The target was the FCP1 homology domain of the phosphatase PSR1 from Saccharomyces cerevisiae.

Target sequence: STKGKKCLILDLDETLVHSSFKYLRSADFVLSVEIDDQVHNVYVIKRPGVEEFLERVGKLFEVVVFTASVSRYGDPLLDILDTDKVIHHRLFREACYNYEGNYIKNLSQIGRPLSDIIILDNSPASYIFHPQHAIPISSWFSDTHDNELLDIIPLLEDL

The starting design was a 64-residue helical minibinder: MSAARRVRREALRIAWRARRGGDFERAQRFDERSHRLDPDDPEAIARLEREVRRAAEEFRRRQQ

The site on the target comprised a loop (Pro131 to His133), a strand (Ala134 to Pro136) and a helical stretch where acidic Glu148, Asp151 and Asp158 lay among nonpolar residues. All structures and effects described here were computed, not determined by experiment.

The first candidate carried p.His35Arg. Engineered into the starting design, this mutation tightened predicted binding greatly. In the binder's second helix, His35 had rested against target Glu148 and hydrogen-bonded to it, whereas Arg35 hydrogen-bonded to target Ser138. Arginine's longer reach, and its positive charge near an acidic surface, probably suited the position. This candidate became the current lead.

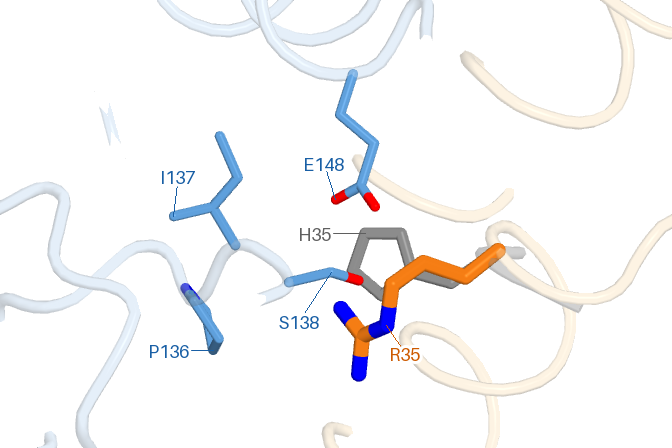
The p.His35Arg mutation, with the old side chain in gray, the new one in orange, and target Pro136, Ile137, Ser138 and Glu148 in blue. Each close-up shows one of several predicted models, with close polar atoms joined by dashes; the description keeps to bonds found in a majority of the models.

Next came p.Arg9Val: a better binder, by prediction. In the first helix, Val9 kept arginine's packing against target Asp151 and Pro154 but gave up its salt bridge to Asp151. Meanwhile, binder Arg5 gained a hydrogen bond to the backbone of target Leu150. With binder Arg5 and Arg8 already paired with Asp151, another arginine may have crowded the area with positive charge. The mutation was kept.

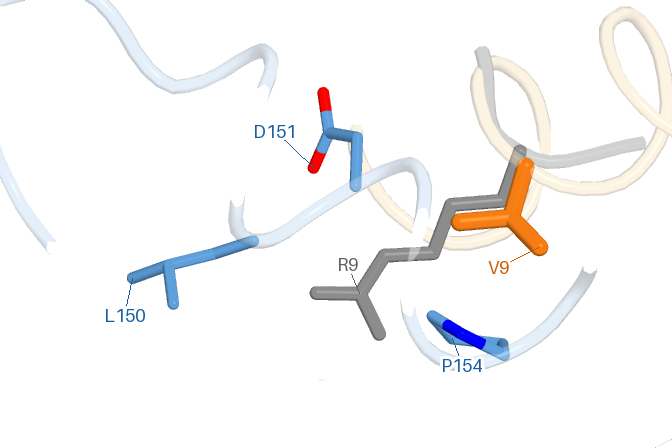
The p.Arg9Val mutation beside target Leu150, Asp151 and Pro154.

For the candidate combining p.Trp16Phe and p.Arg20Gln, modelled affinity decreased. Both positions lay in the first helix. Phe16 retained tryptophan's contacts with target Ile135, Leu155 and Leu159, exchanging His133 for Ile118. Gln20 only grazed target Gln132, whereas Arg20 had hydrogen-bonded to Gln132 and His133. Binder Arg19 also lost its hydrogen bond to the backbone of target Ala134. Neither mutation could be blamed alone, and the current lead stood.

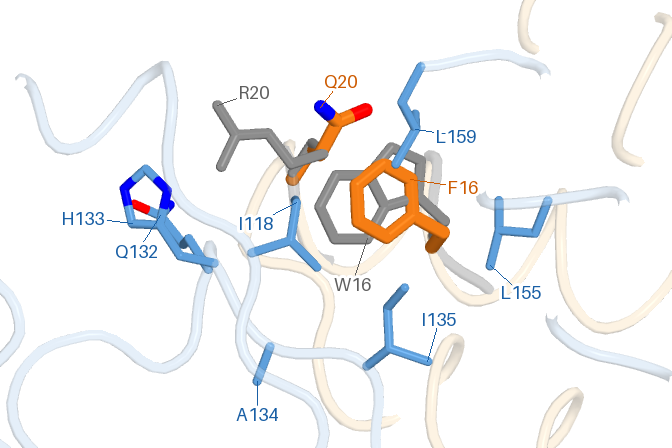
The p.Trp16Phe and p.Arg20Gln mutations with target Ile118, Gln132 to Ile135, Leu155 and Leu159.

When the binder was modified through p.Arg20Gly, its predicted affinity held about steady. Glycine surrendered the hydrogen bonds to target Gln132 and His133, leaving only marginal contact with Gln132. Those bonds apparently contributed little overall, as is common when polar groups can bond to water instead. The mutation was not adopted.

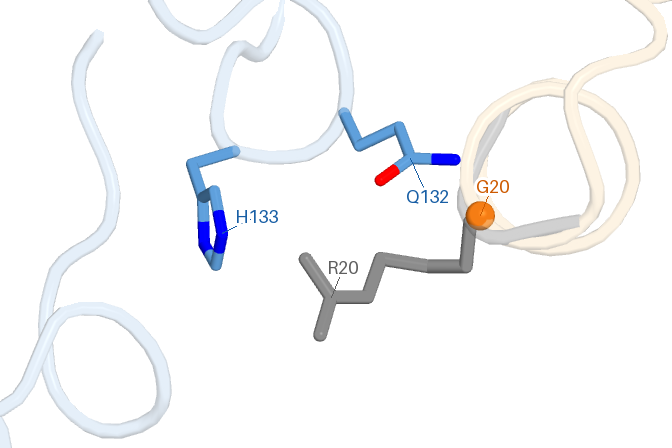
The p.Arg20Gly mutation beside target Gln132 and His133.

Together, p.Val9Arg and p.Arg54Glu made computed binding weaker. Arg9 recovered its salt bridge to target Asp151, but binder Arg8 lost its own and, among other shifts, binder Arg5 released the backbone of target Leu150. This suggested competition among the arginines. Position 54, in the third helix, made no lasting target contact with either side chain, although its charge reversal could have contributed. The current lead kept Val9 and Arg54.

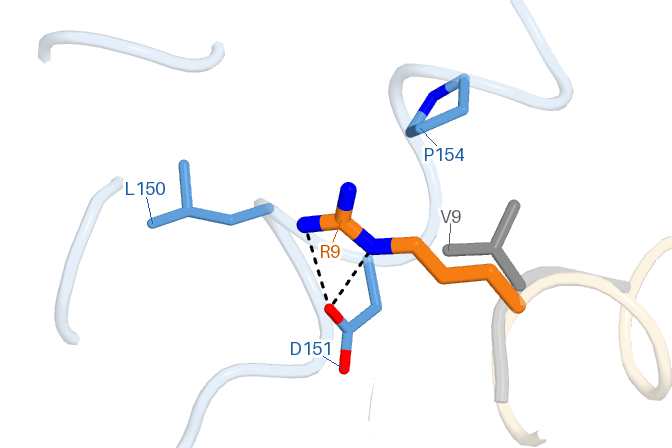
The p.Val9Arg mutation with target Leu150, Asp151 and Pro154.

The predicted outcome of p.Arg20Gln, p.Arg33Ala and p.Glu51Asp was a slight improvement in binding. Gln20 preserved a hydrogen bond to the backbone of target Gln132 while dropping arginine's other bonds to that loop. Positions 33 and 51, in the second and third helices, stayed off the interface. The contacts did not explain the gain, but glutamine's acceptability here cast suspicion on Phe16 in the earlier pair. All three mutations entered the current lead.

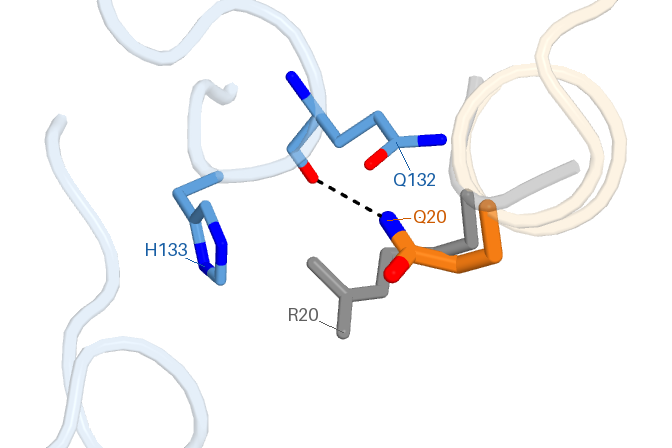
The p.Arg20Gln mutation beside target Gln132 and His133.

Engineered into the current lead, p.Gln20Leu loosened modelled binding severely. Leucine's side chain could not hydrogen-bond to target Gln132 and scarcely reached it. Binder Arg19 lost its bond to the backbone of target Ala134, and binder Leu12 left target Ile152, although binder Arg35 gained contacts with target Pro136 and Ile137. Since glycine had been tolerated, the likely problem was nonpolar bulk disturbing neighbouring contacts, more than the missing bond at position 20. Gln20 stayed.

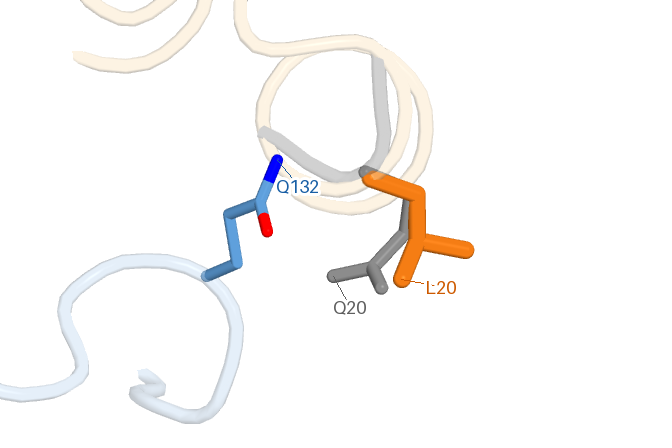
The p.Gln20Leu mutation beside target Gln132.

Then came p.Asp31Asn with p.Arg62Ala: a slightly better binder, as computed. Asn31, in the second helix, lay against target Pro136 just as aspartate had, while position 62, in the third, remained out of steady contact. Binder Arg19 and Gln20 gained backbone hydrogen bonds with target Pro131 and Gln132, respectively, and binder Arg35 lost a salt bridge it had by then formed with target Glu148. Removing a charge beside the nonpolar proline may have helped, but neither mutation was tested alone. Both were carried forward.

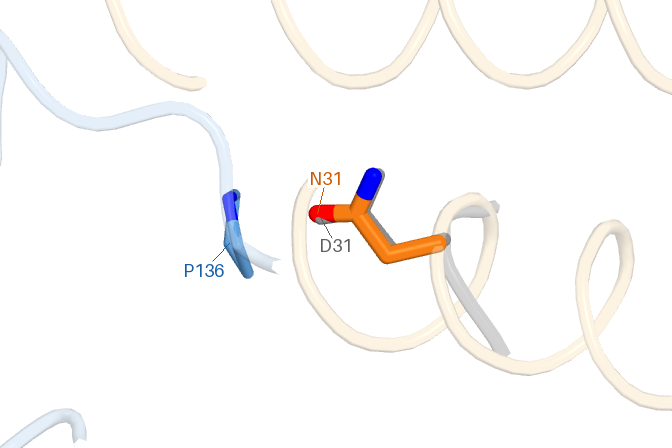
The p.Asp31Asn mutation beside target Pro136.

The p.Trp16Arg candidate's expected affinity decreased sharply. Trp16 had covered a largely hydrophobic patch formed by target Ile118, His133, Ala134, Ile135, Leu155 and Leu159. With arginine there, the binder could not be placed reliably, so no new contacts could be trusted. A flexible, charged side chain was presumably a poor substitute for a broad aromatic ring on this surface. The current lead retained Trp16.

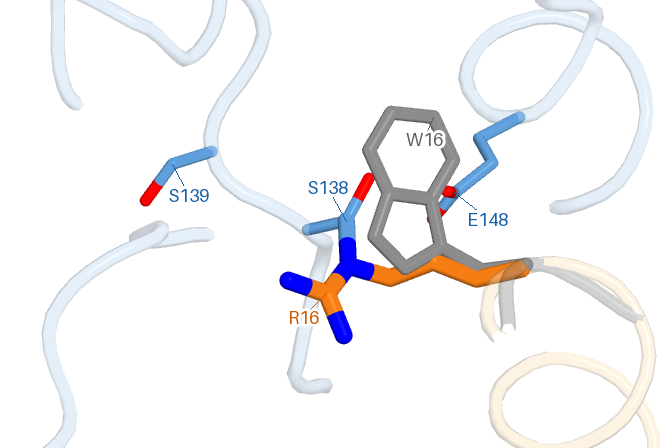
The p.Trp16Arg mutation, with the old binder laid onto the new pose, and target Ser138, Ser139 and Glu148.

With the binder modified through p.Arg5Gln and p.Arg8Gln, predicted affinity fell steeply. Both arginines, early in the first helix, had formed salt bridges with target Asp151, and Arg5 had also bonded to the backbone of target Leu150. The candidate had no dependable binding arrangement. Neutral glutamines cannot form salt bridges, so positive charge here appeared important, although each arginine's share remained unknown. Both mutations were discarded.

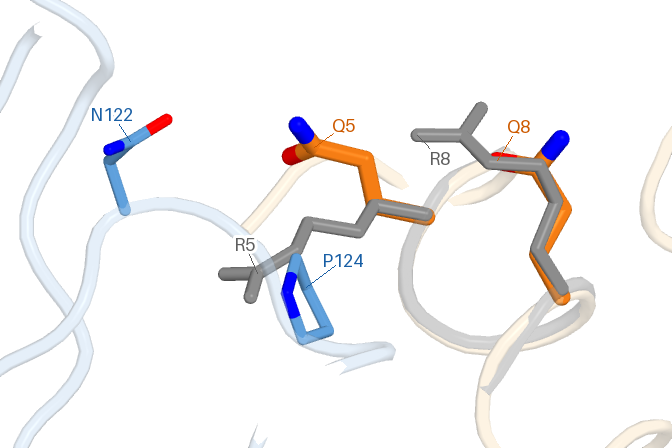
The p.Arg5Gln and p.Arg8Gln mutations, with the old binder superimposed on the new pose, and target Asn122 and Pro124.

Combining p.Arg5Asn, p.Arg19Met and p.Gln20Asn made modelled binding far weaker. In the current lead, Arg5 held target Leu150 and Asp151, Arg19 bonded to the backbone of target Pro131 and Ala134, and Gln20 bonded to target Gln132. The candidate's placement was uncertain, plausibly because both ends of the first helix lost their attachments together. No single mutation could be held responsible, and none was kept.

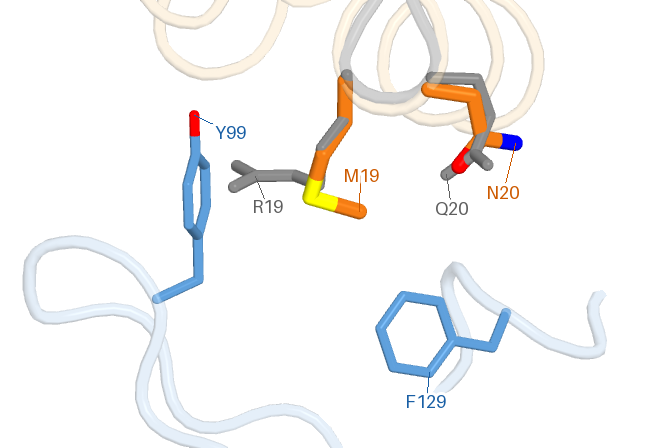
The p.Arg19Met and p.Gln20Asn mutations, with the old binder overlaid on the new pose, and target Tyr99 and Phe129.

The computed outcome of p.Arg19His and p.Gly22Thr was a loss of affinity. His19 kept the hydrogen bond to the backbone of target Pro131 and packed against Tyr127, Ala134 and Pro136, but lacked arginine's bond to Ala134. In the adjoining binder loop, Thr22 lost glycine's faint contact with target Gln132, and binder Gln20 also lost a backbone bond to that residue. Histidine may have been too short to bridge the target's loop and strand, though Thr22 could have shared the blame. The current lead was unchanged.

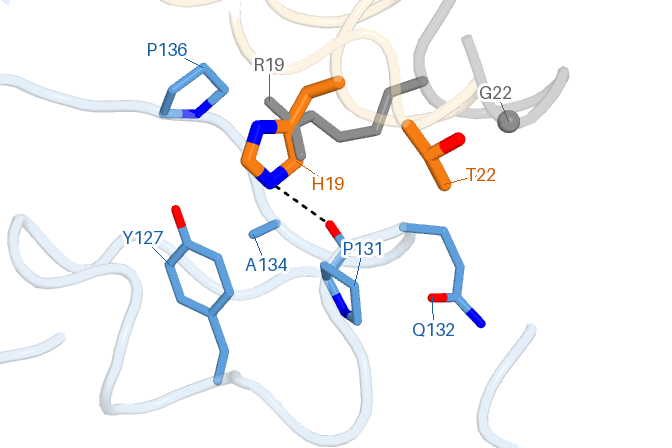
The p.Arg19His and p.Gly22Thr mutations with target Tyr127, Pro131, Gln132, Ala134 and Pro136.

Introduced into the current lead, p.Phe24Tyr roughly preserved predicted binding. Either ring, in the second helix, lay against target Pro131 and Gln132, suggesting that the added hydroxyl mattered little. Binder Arg35 exchanged packing against target Glu148 for a salt bridge, without evident benefit. Phe24 was retained.

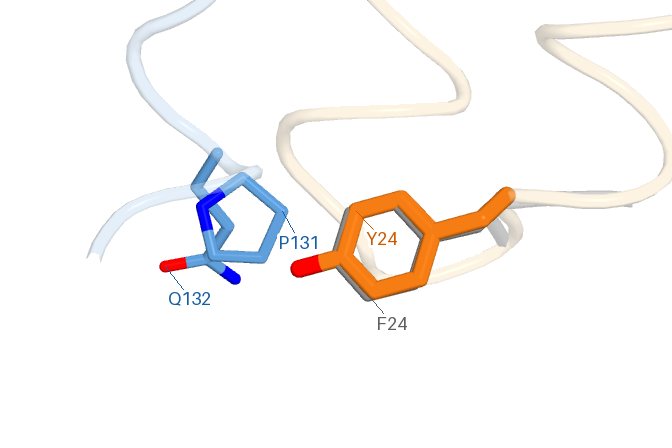
The p.Phe24Tyr mutation beside target Pro131 and Gln132.

The modelled affinity of the candidate carrying p.Gln20Asn and p.Asn31Ile decreased greatly. Gln20 had hydrogen-bonded to target Gln132 and Asn31 had rested on target Pro136, but their replacements yielded no reliable complex. Asparagine's shorter reach seemed an incomplete explanation, given the tolerance for glycine at position 20, and branched Ile31 may have fitted poorly. The cause remained unresolved, and both mutations were dropped.

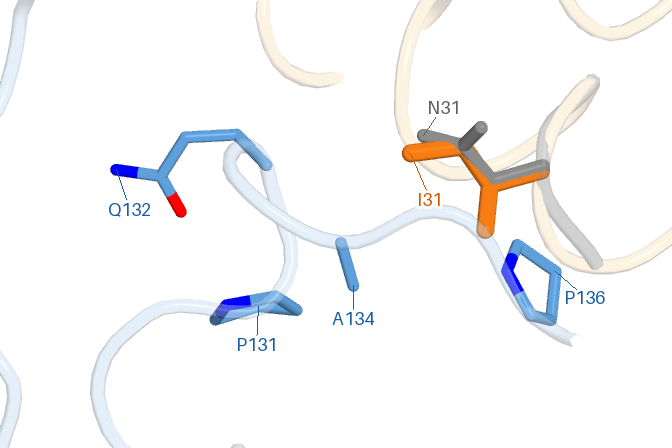
The p.Asn31Ile mutation, with the old binder laid onto the new pose, and target Pro131, Gln132, Ala134 and Pro136.

The best design overall therefore carried p.Arg9Val, p.Arg20Gln, p.Asp31Asn, p.Arg33Ala, p.His35Arg, p.Glu51Asp and p.Arg62Ala. Its interface was modelled with confidence, and it was predicted to bind far better than the starting design.

Final sequence: MSAARRVRVEALRIAWRARQGGDFERAQRFNEASRRLDPDDPEAIARLERDVRRAAEEFRRAQQ

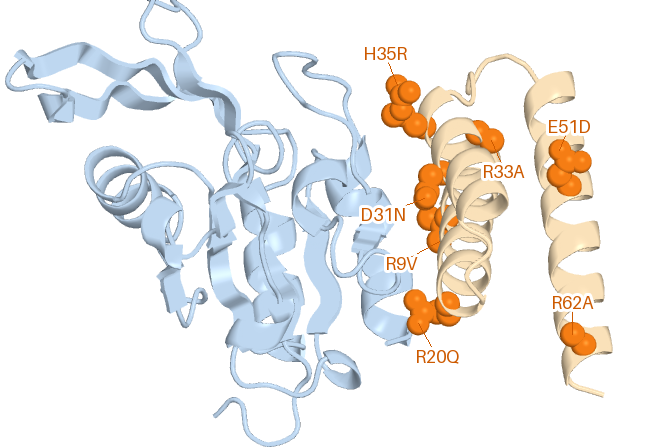
The whole final complex, with the target in pale blue, the binder in pale orange, and side chains that differ from the start as orange spheres.

Against this target, the predictions favored a first helix with a large aromatic residue between polar attachments. Binder Trp16 covered the hydrophobic patch around target Ile135 and Leu155. On one side, binder Arg5 and Arg8 paired with target Asp151, beside a compact, nonpolar Val9. On the other, binder Arg19 bonded to the backbone of target Pro131 and Ala134. Binder Leu12 against target Ile152 and binder Arg13 paired with target Asp158 completed this face, though neither was varied. In the second helix, the predictions favored arginine over histidine at 35, and accepted asparagine at 31 and phenylalanine or tyrosine at 24.

The predictions argued against arginine at binder positions 9 and 16, against neutralizing positions 5 and 8 together, and against leucine at 20, where glutamine, arginine and glycine were all tolerated. Replacing Arg19, or introducing Asn20 or Ile31, was also disfavored, although only in combination with other mutations.